The binder in this series covers a mixed patch of helices and loops on a bacterial HTH psq-type domain-containing protein. Lysines and arginines lie across this surface, interspersed with aromatic and aliphatic side chains.

Target sequence: MKKILKEMSLRERFDSRGFSPQAYAKAYKVDRKTLYQVFSGEATGKKDSSNKSGDVKKIIAQLKKDKVWIGPLPWEV

The binder is an antibody Fv, and it starts as: VH: QVQLVQSGAEVKKPGASVKVSCKASGYTFTGYDFNWMRQAPGQGLEWMGWIHPPLGKAKYADKFQGRVTFTLDTSISTAYMELSRLRSDDTAVYYCAREDPKTDVLAYWGQGTLVTVSS VL: DVVMTQSPLSLPVTLGQPASISCRSSQSLTGSYSNSYRHWYLQKPGQSPQLLIYKVSNRYSGVPDRFSGSGSGTDFTLKISRVEAEDVGVYYCMQDTYLGDTFGQGTKLEIK

Computed backbone of the complex, before any changes:
């Protein structure tokens, strides 16, 4: 083994796929501000979160399908 | 049932291009990548890249960057791989593959398309 | 790129005996990547690859329970508890992280 894989942030993994937030939000019909809030950690998707946008879970689920989100879905923990 | 049906075998001369098609049926087209692999005679599987249908974004393995192009025709649920400036060592069976939604892992493979490049 | 290195590359086995195939990745799979994005495929002669084990240890639909997978970090193992004639073919380990997909070189399993 030559090197431990550097841990990328969620946004860095997103960018590595060649995606842009504007195009992603448009393609999946989700709120772009909410997408940025997921990247920043402001919107978490945890059980009992006070997130008022209906898009947080939709965004995180799609990021997992796109192999950008790594680990368990927050509402399943 | 999910099927990926590829175009038929091709014989090409060095320097030419080839375009292989992969038609998906029994499967929702969006949400998952089309992956392309190849396998030279007697060799292992080699990943060439993927295309993400909702965004039309492709990622190419470094080895193929500049020679391969992935495209889509969503109206007929078909993905295409075009490889240009063919060489004899591009002789291979080319595969498309897609993920099973239940696992999010590649499980549906096309039957393969033999491309032979000879002078 | 993540390099996947299989051992052995040739595996002659007597029918009914166990078989074991190792795969090592060039990148660590600790932390966020453990138990994710590591899979095993079988390519029987003349056929397309078929998924056997996904996400390290989960058998895909229709795969007999004599197949099992394990591993973490950089080291993964596929085991067949009792080899049958239908198990002949080339086995590939594979990873599919956001960095792209990578296959091992393949392990050719043969009945001796």
């Amino acid at each position: 083994m030559k090197k431990i894989l550097k841990e990328m942030s969620l946004r860095e993994r997103f960018d590595s796929r060649g995606f842009s937030p504007q195009a992603y939000a448009k393609a999946y019909k989700v709120d772009r501000k909410t997408l940025y809030q997921v990247f920043s950690g402001e919107a978490t998707g945890k059980k009992d979160s006070s997130n008022k946008s209906g898009d947080v879970k939709k965004i995180i689920a799609q990021l997992k399908k796109d192999k950008v989100w790594i680990g368990p879905l927050p509402w399943e923990v | 049932q999910v099927q990926l049906v590829q175009s038929g075998a091709e014989v090409k001369k060095p320097g030419a291009s080839v375009k292989v098609s992969c038609k998906a049926s029994g499967y929702t087209f969006t949400g998952y990548d089309f992956n392309w692999m190849r396998q030279a005679p007697g060799q292992g599987l080699e990943w060439m890249g993927w295309i993400h249908p909702p965004l039309g974004k492709a990622k190419y393995a470094d080895k193929f960057q500049g020679r391969v192009t992935f495209t889509l025709d969503t109206s007929i649920s078909t993905a295409y791989m075009e490889l240009s400036r063919l060489r004899s060592d591009d002789t291979a069976v080319y595969y498309c593959a897609r993920e099973d939604p239940k696992t999010d892992v590649l499980a549906y493979w096309g039957q393969g398309t033999l491309v032979t490049v000879s002078s | 790129d993540v390099v996947m290195t299989q051992s052995p590359l040739s595996l002659p086995v007597t029918l009914g005996q166990p078989a074991s195939i190792s795969c090592r990745s060039s990148q660590s799979l600790t932390g966020s990547y453990s138990n994710s994005y590591r899979h095993w495929y079988l390519q029987k002669p003349g056929q397309s690859p078929q998924l056997l084990i996904y996400k390290v240890s989960n058998r895909y639909s229709g795969v007999p329970d004599r197949f099992s997978g394990s591993g973490s970090g950089t080291d993964f193992t596929l085991k067949i508890s009792r080899v049958e004639a239908e198990d002949v073919g080339v086995y590939y380990c594979m990873q599919d992280t956001y960095l792209g997909d990578t296959f091992g070189q393949g392990t050719k399993l043969e009945i001796k």

H: marks the binder's heavy chain and L: its light chain, while target residues have no prefix. Numbering runs sequentially along each chain, without an antibody numbering scheme. Every structure and binding outcome here is computed, and nothing has been measured.

At the start, the heavy chain meets the target around R17, F19, Y28 and K65, the light chain covers L5, M8, R13 and I70, and both reach K67. Each variant is built on and compared with the template, meaning the best design so far.

## Variant 1: H:G31S

Problem: H:G31, in CDR-H1, only grazes target Y28, Q62, K65 and D66. Would H:G31S hurt the binder's grip?

Solution: Yes, it is predicted to weaken binding. The variant has no reliable pose, so its contacts cannot tell us why.

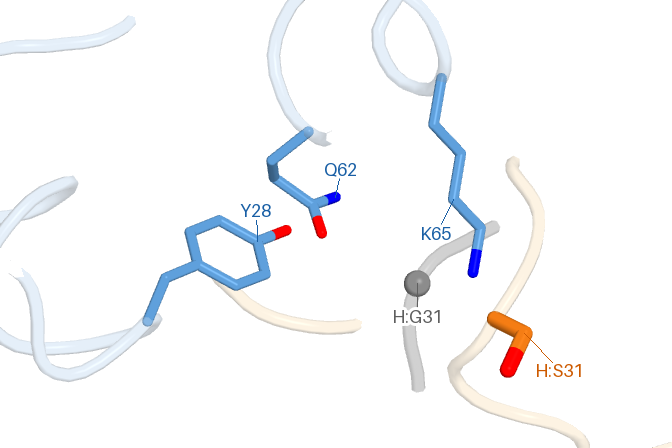
H:G31S beside Y28, Q62 and K65, with the old residue in gray, the new one in orange and target residues in blue. Here and below, any dashes link polar atoms that lie close in one sampled model; the text counts only contacts that most of the models share.

## Variant 2: L:Y98N

Problem: L:Y98, in CDR-L3, rests against target M8, R13, R17 and I70. If the budget covers only variants expected to improve binding, does L:Y98N qualify?

Solution: It doesn't; predicted binding goes down. The new pose is uncertain, but a small, polar asparagine probably cannot cover the surface that the ring does.

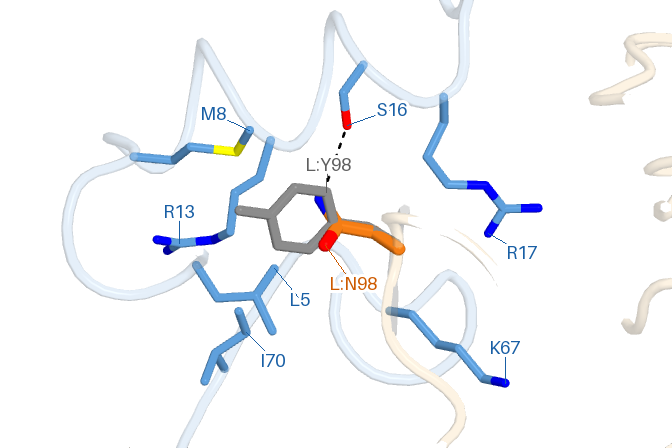
L:Y98N among target M8, R13, R17 and I70.

## Variant 3: L:Y98E

Problem: L:Y98E swaps the same tyrosine for an acid, close to target R13 and R17. Is this variant going to bind worse?

Solution: Yes, worse in the prediction, with no dependable pose. A complementary charge seems a poor substitute for aromatic packing here.

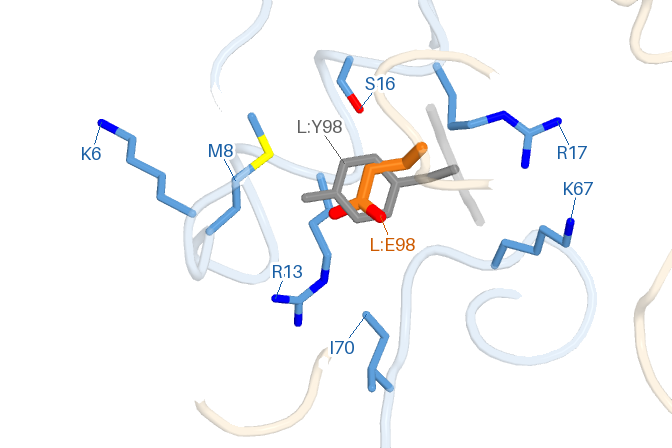
L:Y98E near target M8, R13, R17 and K67.

## Variant 4: H:G31H/H:Y32D/H:H52L

Problem: H:G31 skims the target, H:Y32 leans on K65, and H:H52 contacts F19 while hydrogen-bonding to Y28. Would dropping H:G31H/H:Y32D/H:H52L from the panel mean missing a better binder?

Solution: No, drop it; computed binding declines. No clear pose emerges. Losing the tyrosine and histidine contacts may matter, but the three changes cannot be judged separately.

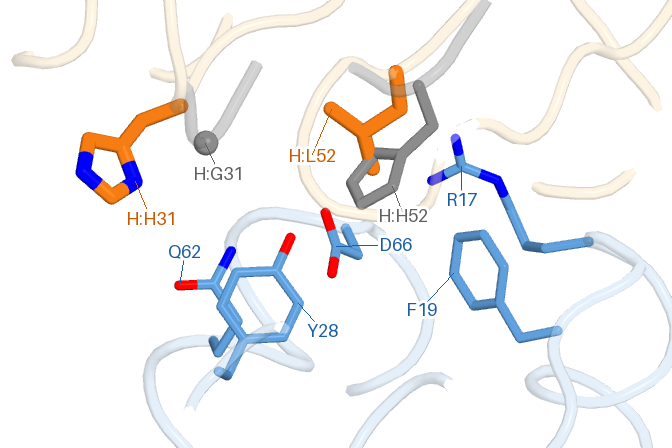
H:H52L and H:G31H laid onto the template's pose, near target F19, Y28 and Q62.

## Variant 5: H:W50D/L:Y37S/L:Y98W

Problem: H:W50 lies against target R17, L:Y37 against K67 and I70, and L:Y98 against M8, R13, R17 and I70. Does the antibody bind better with H:W50D/L:Y37S/L:Y98W?

Solution: Yes, it is predicted to bind far better, and this variant becomes the template. L:W98 keeps the tyrosine's partners and adds L5, whereas H:D50 only brushes R17 and L:S37 makes no lasting contact. Elsewhere, L:V2 picks up L5 as L:Y33 loses it, and L:Q27 hydrogen-bonds to the K3 backbone. The larger ring is a plausible contributor, though this variant alone cannot assign credit.

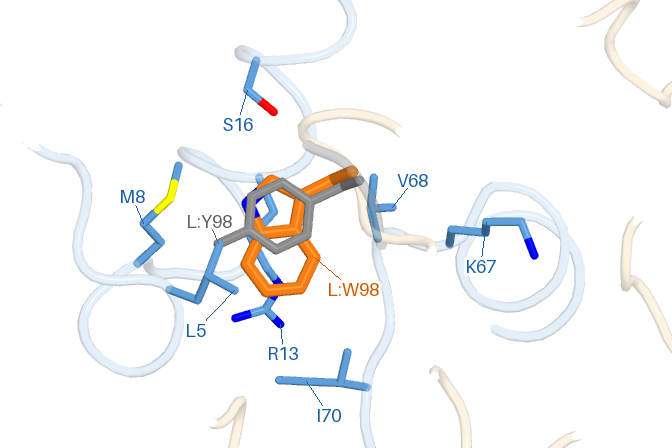
L:Y98W among target L5, M8, R13 and I70.

## Variant 6: H:E99W

Problem: In this template, H:E99 of CDR-H3 makes only glancing contact with target K67. Is binding impaired by H:E99W?

Solution: Yes, modelled binding is severely impaired, and the pose is unresolved. Even a loosely placed acid may help offset the lysine's charge, while tryptophan is neutral and may be too bulky.

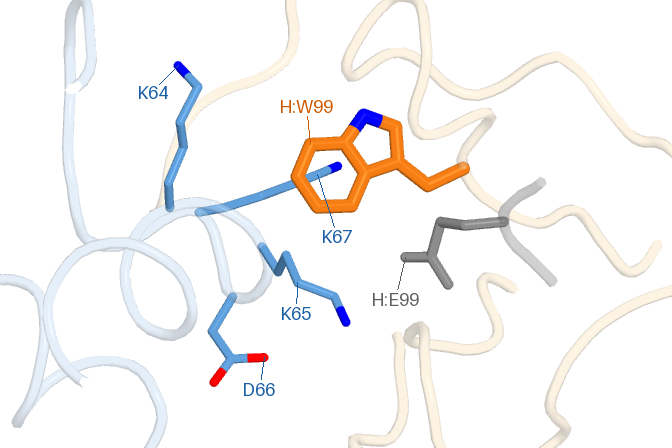
H:E99W beside target K65, D66 and K67.

## Variant 7: L:W98Y

Problem: L:W98 spans target L5, M8, R13, R17 and I70. Would going back to tyrosine with L:W98Y hurt the grip?

Solution: Yes, it is expected to weaken binding greatly. Tyrosine keeps L5, M8 and R13 and hydrogen-bonds to the K6 backbone, but gives up R17 and I70. L:T97 gains L5, while H:K59 loses its bond to the S16 backbone. This single change shows that tryptophan matters, probably because its fused rings span the patch better.

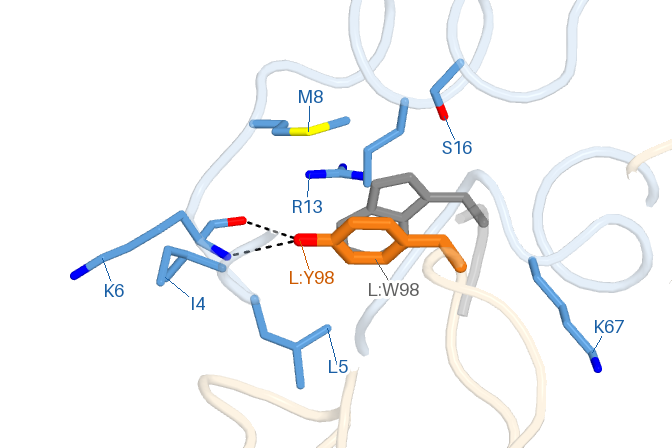
L:W98Y near target L5, K6, M8 and R13.

## Variant 8: H:Y32I/L:S28K/L:T97I

Problem: H:Y32 holds target K65 through packing and a hydrogen bond. L:S28 grazes L5 and K6, and L:T97 just reaches L5. Does H:Y32I/L:S28K/L:T97I qualify for a budget reserved for improvements?

Solution: It doesn't; predicted binding falls steeply, leaving no trustworthy pose. Isoleucine cannot supply tyrosine's hydrogen bond, and the added lysine may repel K6, but neither effect is isolated.

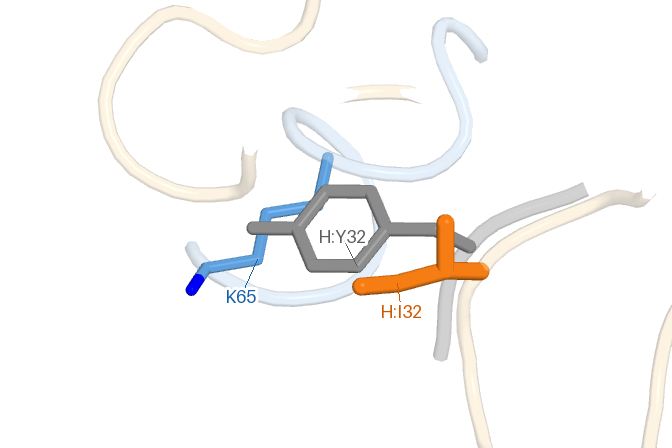
H:Y32I next to target K65.

## Variant 9: L:S37F

Problem: L:S37, in CDR-L1, has no consistent partner on the target. Is the L:S37F variant going to bind worse?

Solution: No, it is predicted to bind better, and it becomes the template. Phenylalanine settles against K67 and I70, while L:T97 gains L5 and L:W98 gains V68. The ring likely supplies a nonpolar face for the isoleucine and the lysine's hydrocarbon stem, which serine is too short to reach.

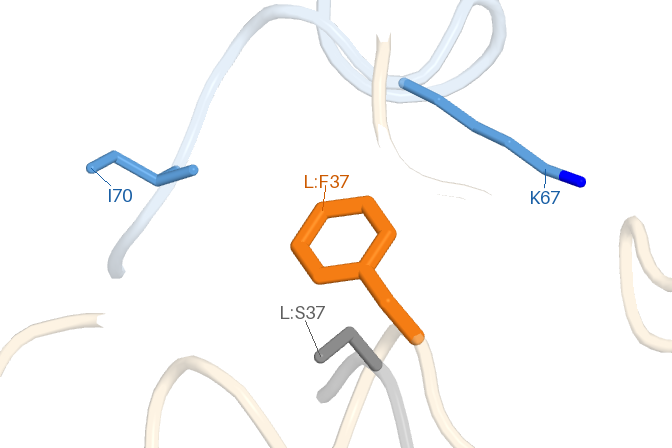
L:S37F beside target K67 and I70.

## Variant 10: L:W98Y alongside L:F37

Problem: L:W98 now contacts target L5, M8, R13, R17, V68 and I70, with a backbone hydrogen bond to S16. Would skipping L:W98Y on this template mean missing a better binder?

Solution: No, skip it; computed binding declines sharply. Tyrosine retains most partners and adds K67 and a bond to the L5 backbone, but loses V68 and the S16 bond. L:L29 gains I70, and H:D104 loses its backbone bond to K67. The fit of the ring seems to matter more than the length of its contact list.

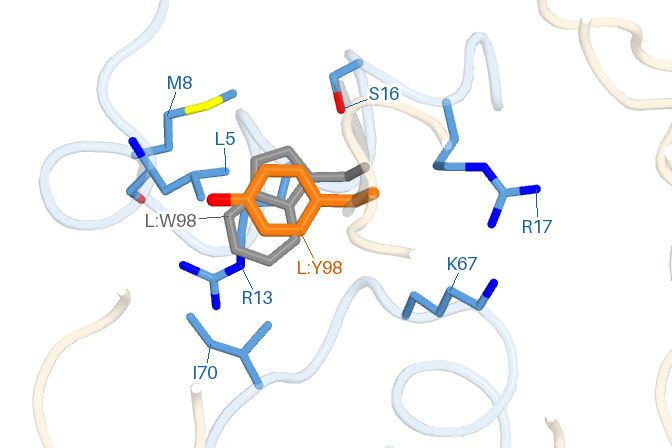
L:W98Y among target L5, S16, R17 and I70.

## Variant 11: H:H52F/H:E99D/L:Y33N

Problem: H:H52 touches target F19 and bonds to Y28, H:E99 forms a salt bridge with K67, and L:Y33 covers G71 and P72. Is binding better with H:H52F/H:E99D/L:Y33N?

Solution: No, it is predicted to be far worse, with no settled pose. Phenylalanine lacks histidine's hydrogen-bonding nitrogens, aspartate shortens the acid's reach, and asparagine removes a ring. Any of these could contribute.

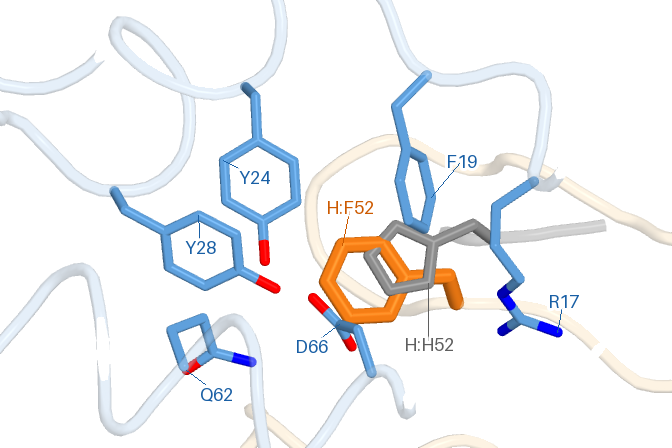
H:H52F near target F19, Y24 and Y28.

## Variant 12: H:H52Y

Problem: H:H52Y alters only the CDR-H2 histidine that meets target F19 and Y28. Does it impair binding?

Solution: Yes, modelled binding is heavily impaired. The new contacts are uncertain, but the site may need a compact ring with a well-placed polar atom, and tyrosine holds its hydroxyl much farther out.

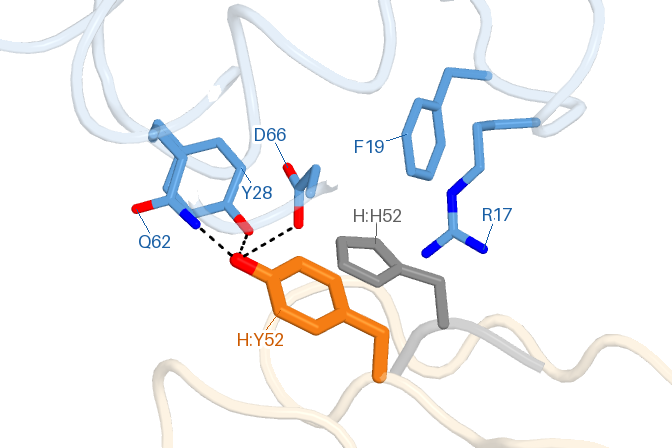
H:H52Y beside target R17, F19 and Y28.

## Variant 13: L:F37Y/L:T97S/L:W98Y

Problem: L:F37 sits against target K67 and I70, L:T97 against L5, and L:W98 across the patch around M8 and R13. Would L:F37Y/L:T97S/L:W98Y loosen the grip?

Solution: Yes, the predicted grip is much weaker, and the binder cannot be placed reliably. L:W98Y is costly by itself and could explain this, leaving the other two changes unjudged.

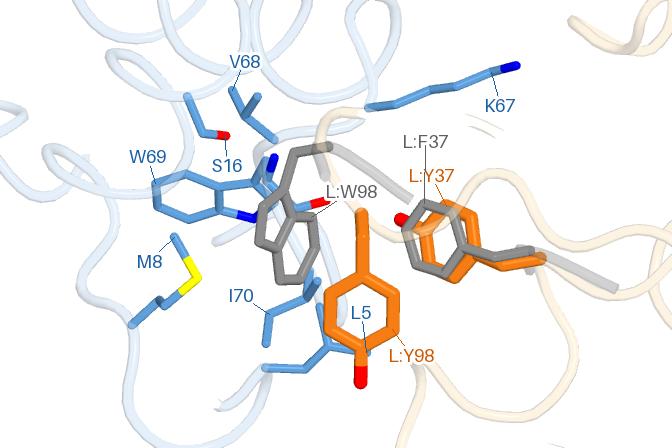
L:W98Y and L:F37Y laid onto the template's pose, near target L5, M8, K67 and I70.

## Variant 14: H:P54G/H:E99D/L:F37Y

Problem: H:P54 rests on target Y28, H:E99 pairs with K67, and L:F37 meets K67 and I70. With funds only for improvements, does H:P54G/H:E99D/L:F37Y make the cut?

Solution: It doesn't; computed binding drops a long way, and the pose is in doubt. Glycine may loosen CDR-H2, and the other changes may disturb the fit around K67, but their shares are unknown.

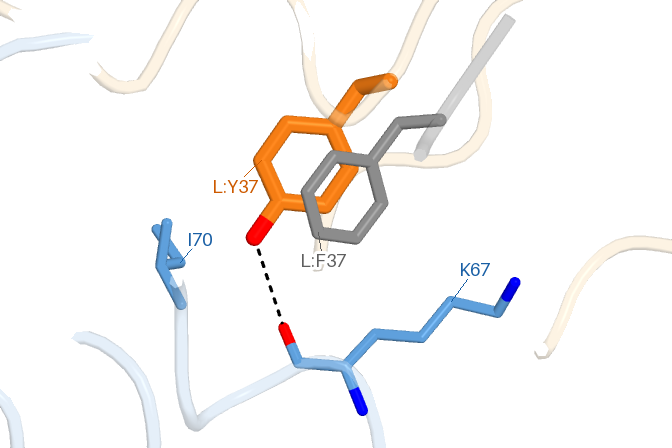
L:F37Y next to target K67 and I70.

## Variant 15: L:L99S

Problem: L:L99, in CDR-L3, nestles against target K3, L5 and M8. Is L:L99S going to bind worse?

Solution: Yes, far worse by prediction. Serine finds no stable contact and the binder shifts. The salt bridges from H:D50 to R17 and H:E99 to K67 disappear, as does the hydrogen bond from H:Y32 to K65. Leucine appears to be a hydrophobic anchor that helps position both chains.

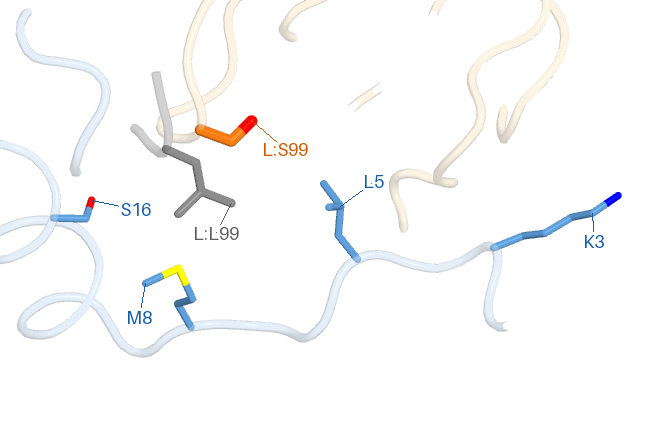
L:L99S near target K3, L5 and M8.

## Variant 16: H:K57N/L:D96W/L:T97F

Problem: H:K57 brushes target G18, L:D96 lies against K67 in a salt bridge, and L:T97 contacts L5. Would leaving out H:K57N/L:D96W/L:T97F cost us a better binder?

Solution: No, leave it out; predicted binding declines greatly. Yet H:N57 bonds to the R17 and G18 backbones and touches F19, L:W96 meets R17 and K67, L:F97 keeps L5, and L:Y33 gains I70. The losses probably outweigh all this: both L:D96's bridge to K67 and H:D50's to R17 are gone, along with L:Q27's bonds to the K3 and L5 backbones.

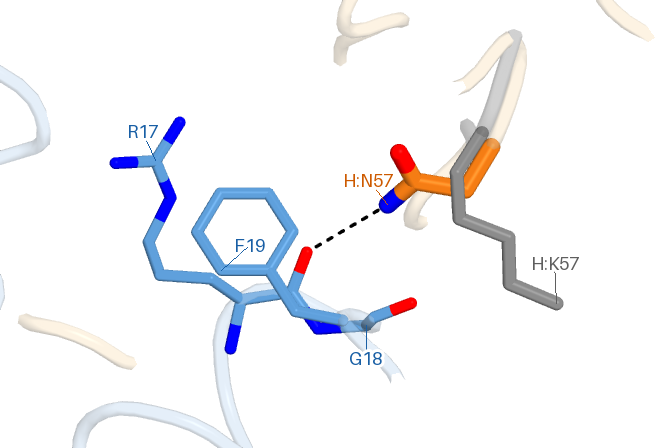
H:K57N beside target R17, G18 and F19.

## Variant 17: H:Y32I/H:P54D/L:D96P

Problem: H:Y32 bonds to target K65, H:P54 lies on Y28, and L:D96 pairs with K67. Does the antibody bind better with H:Y32I/H:P54D/L:D96P?

Solution: No, it is expected to bind much worse, and no convincing pose results. Removing a hydrogen-bonding ring, a rigid packing residue and a salt-bridging acid together may be too disruptive, though no single change can be blamed.

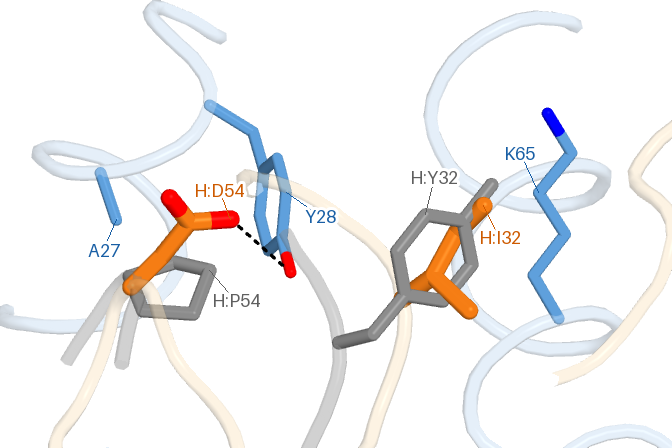
H:P54D and H:Y32I near target A27, Y28 and K65.

## Variant 18: H:D50W/L:Y33N/L:W98Y

Problem: H:D50 forms a salt bridge with target R17, L:Y33 covers G71 and P72, and L:W98 spans the patch that includes M8 and V68. Is binding impaired by H:D50W/L:Y33N/L:W98Y?

Solution: Yes, computed binding is badly impaired. H:W50 trades the salt bridge for packing, L:N33 keeps only G71, and L:Y98 loses V68 while adding K67 and a bond to the L5 backbone. H:Y32's bond to K65 and L:V2's contact with L5 also go. L:W98Y could again account for the decline, so the value of H:D50 remains open.

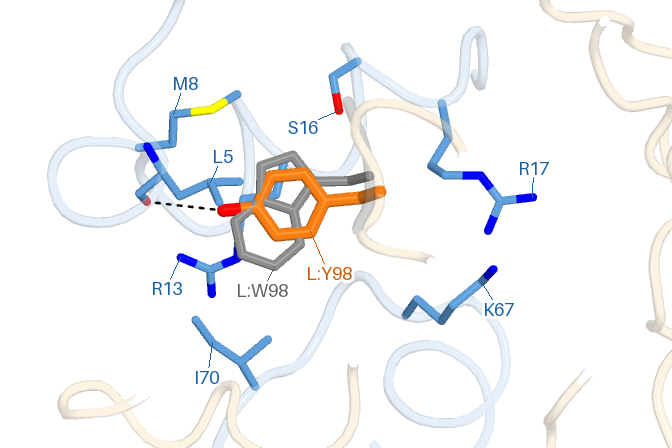
L:W98Y among target L5, M8, R17 and K67.

## What the target wants

The best design overall is variant 9, which carries H:W50D/L:Y37F/L:Y98W relative to the start. It is predicted to bind far better than the starting design, and its interface is modelled with confidence.

Final sequence: VH: QVQLVQSGAEVKKPGASVKVSCKASGYTFTGYDFNWMRQAPGQGLEWMGDIHPPLGKAKYADKFQGRVTFTLDTSISTAYMELSRLRSDDTAVYYCAREDPKTDVLAYWGQGTLVTVSS VL: DVVMTQSPLSLPVTLGQPASISCRSSQSLTGSYSNSFRHWYLQKPGQSPQLLIYKVSNRYSGVPDRFSGSGSGTDFTLKISRVEAEDVGVYYCMQDTWLGDTFGQGTKLEIK

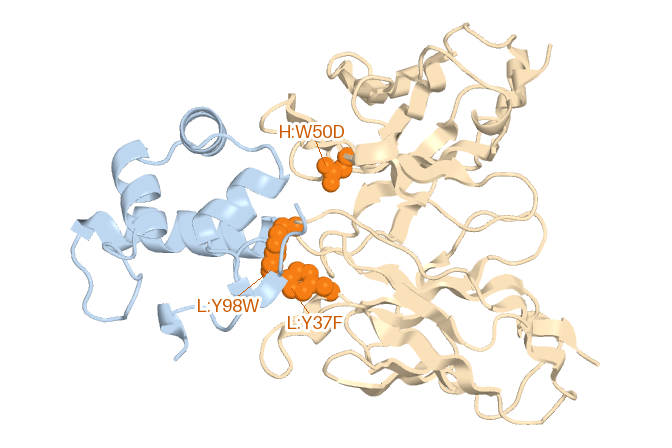
The whole final complex, with the target in pale blue, the binder in pale orange and side chains that differ from the start as orange spheres.

On the light chain, the predictions favor broad nonpolar packing: tryptophan at L:98 across target L5, M8, R13, R17, V68 and I70, leucine at L:99 against K3, L5 and M8, and phenylalanine at L:37 against K67 and I70. Single changes support all three.

Around that packing, they favor acids facing the target's positive charges, with H:E99 and L:D96 at K67, and H:D33 and H:D50 at R17. Of these, only H:E99 is tested alone. A compact histidine at H:52 suits F19 and Y28. H:Y32 at K65, H:P54 at Y28 and H:L55 across F19, A23, Y24 and A27 extend the heavy chain's footprint, although their individual worth is untested.

The predictions argue against a smaller side chain at L:98, serine at L:99 or H:31, tyrosine at H:52 and tryptophan at H:99. They also suggest caution about giving up a salt bridge for extra packing.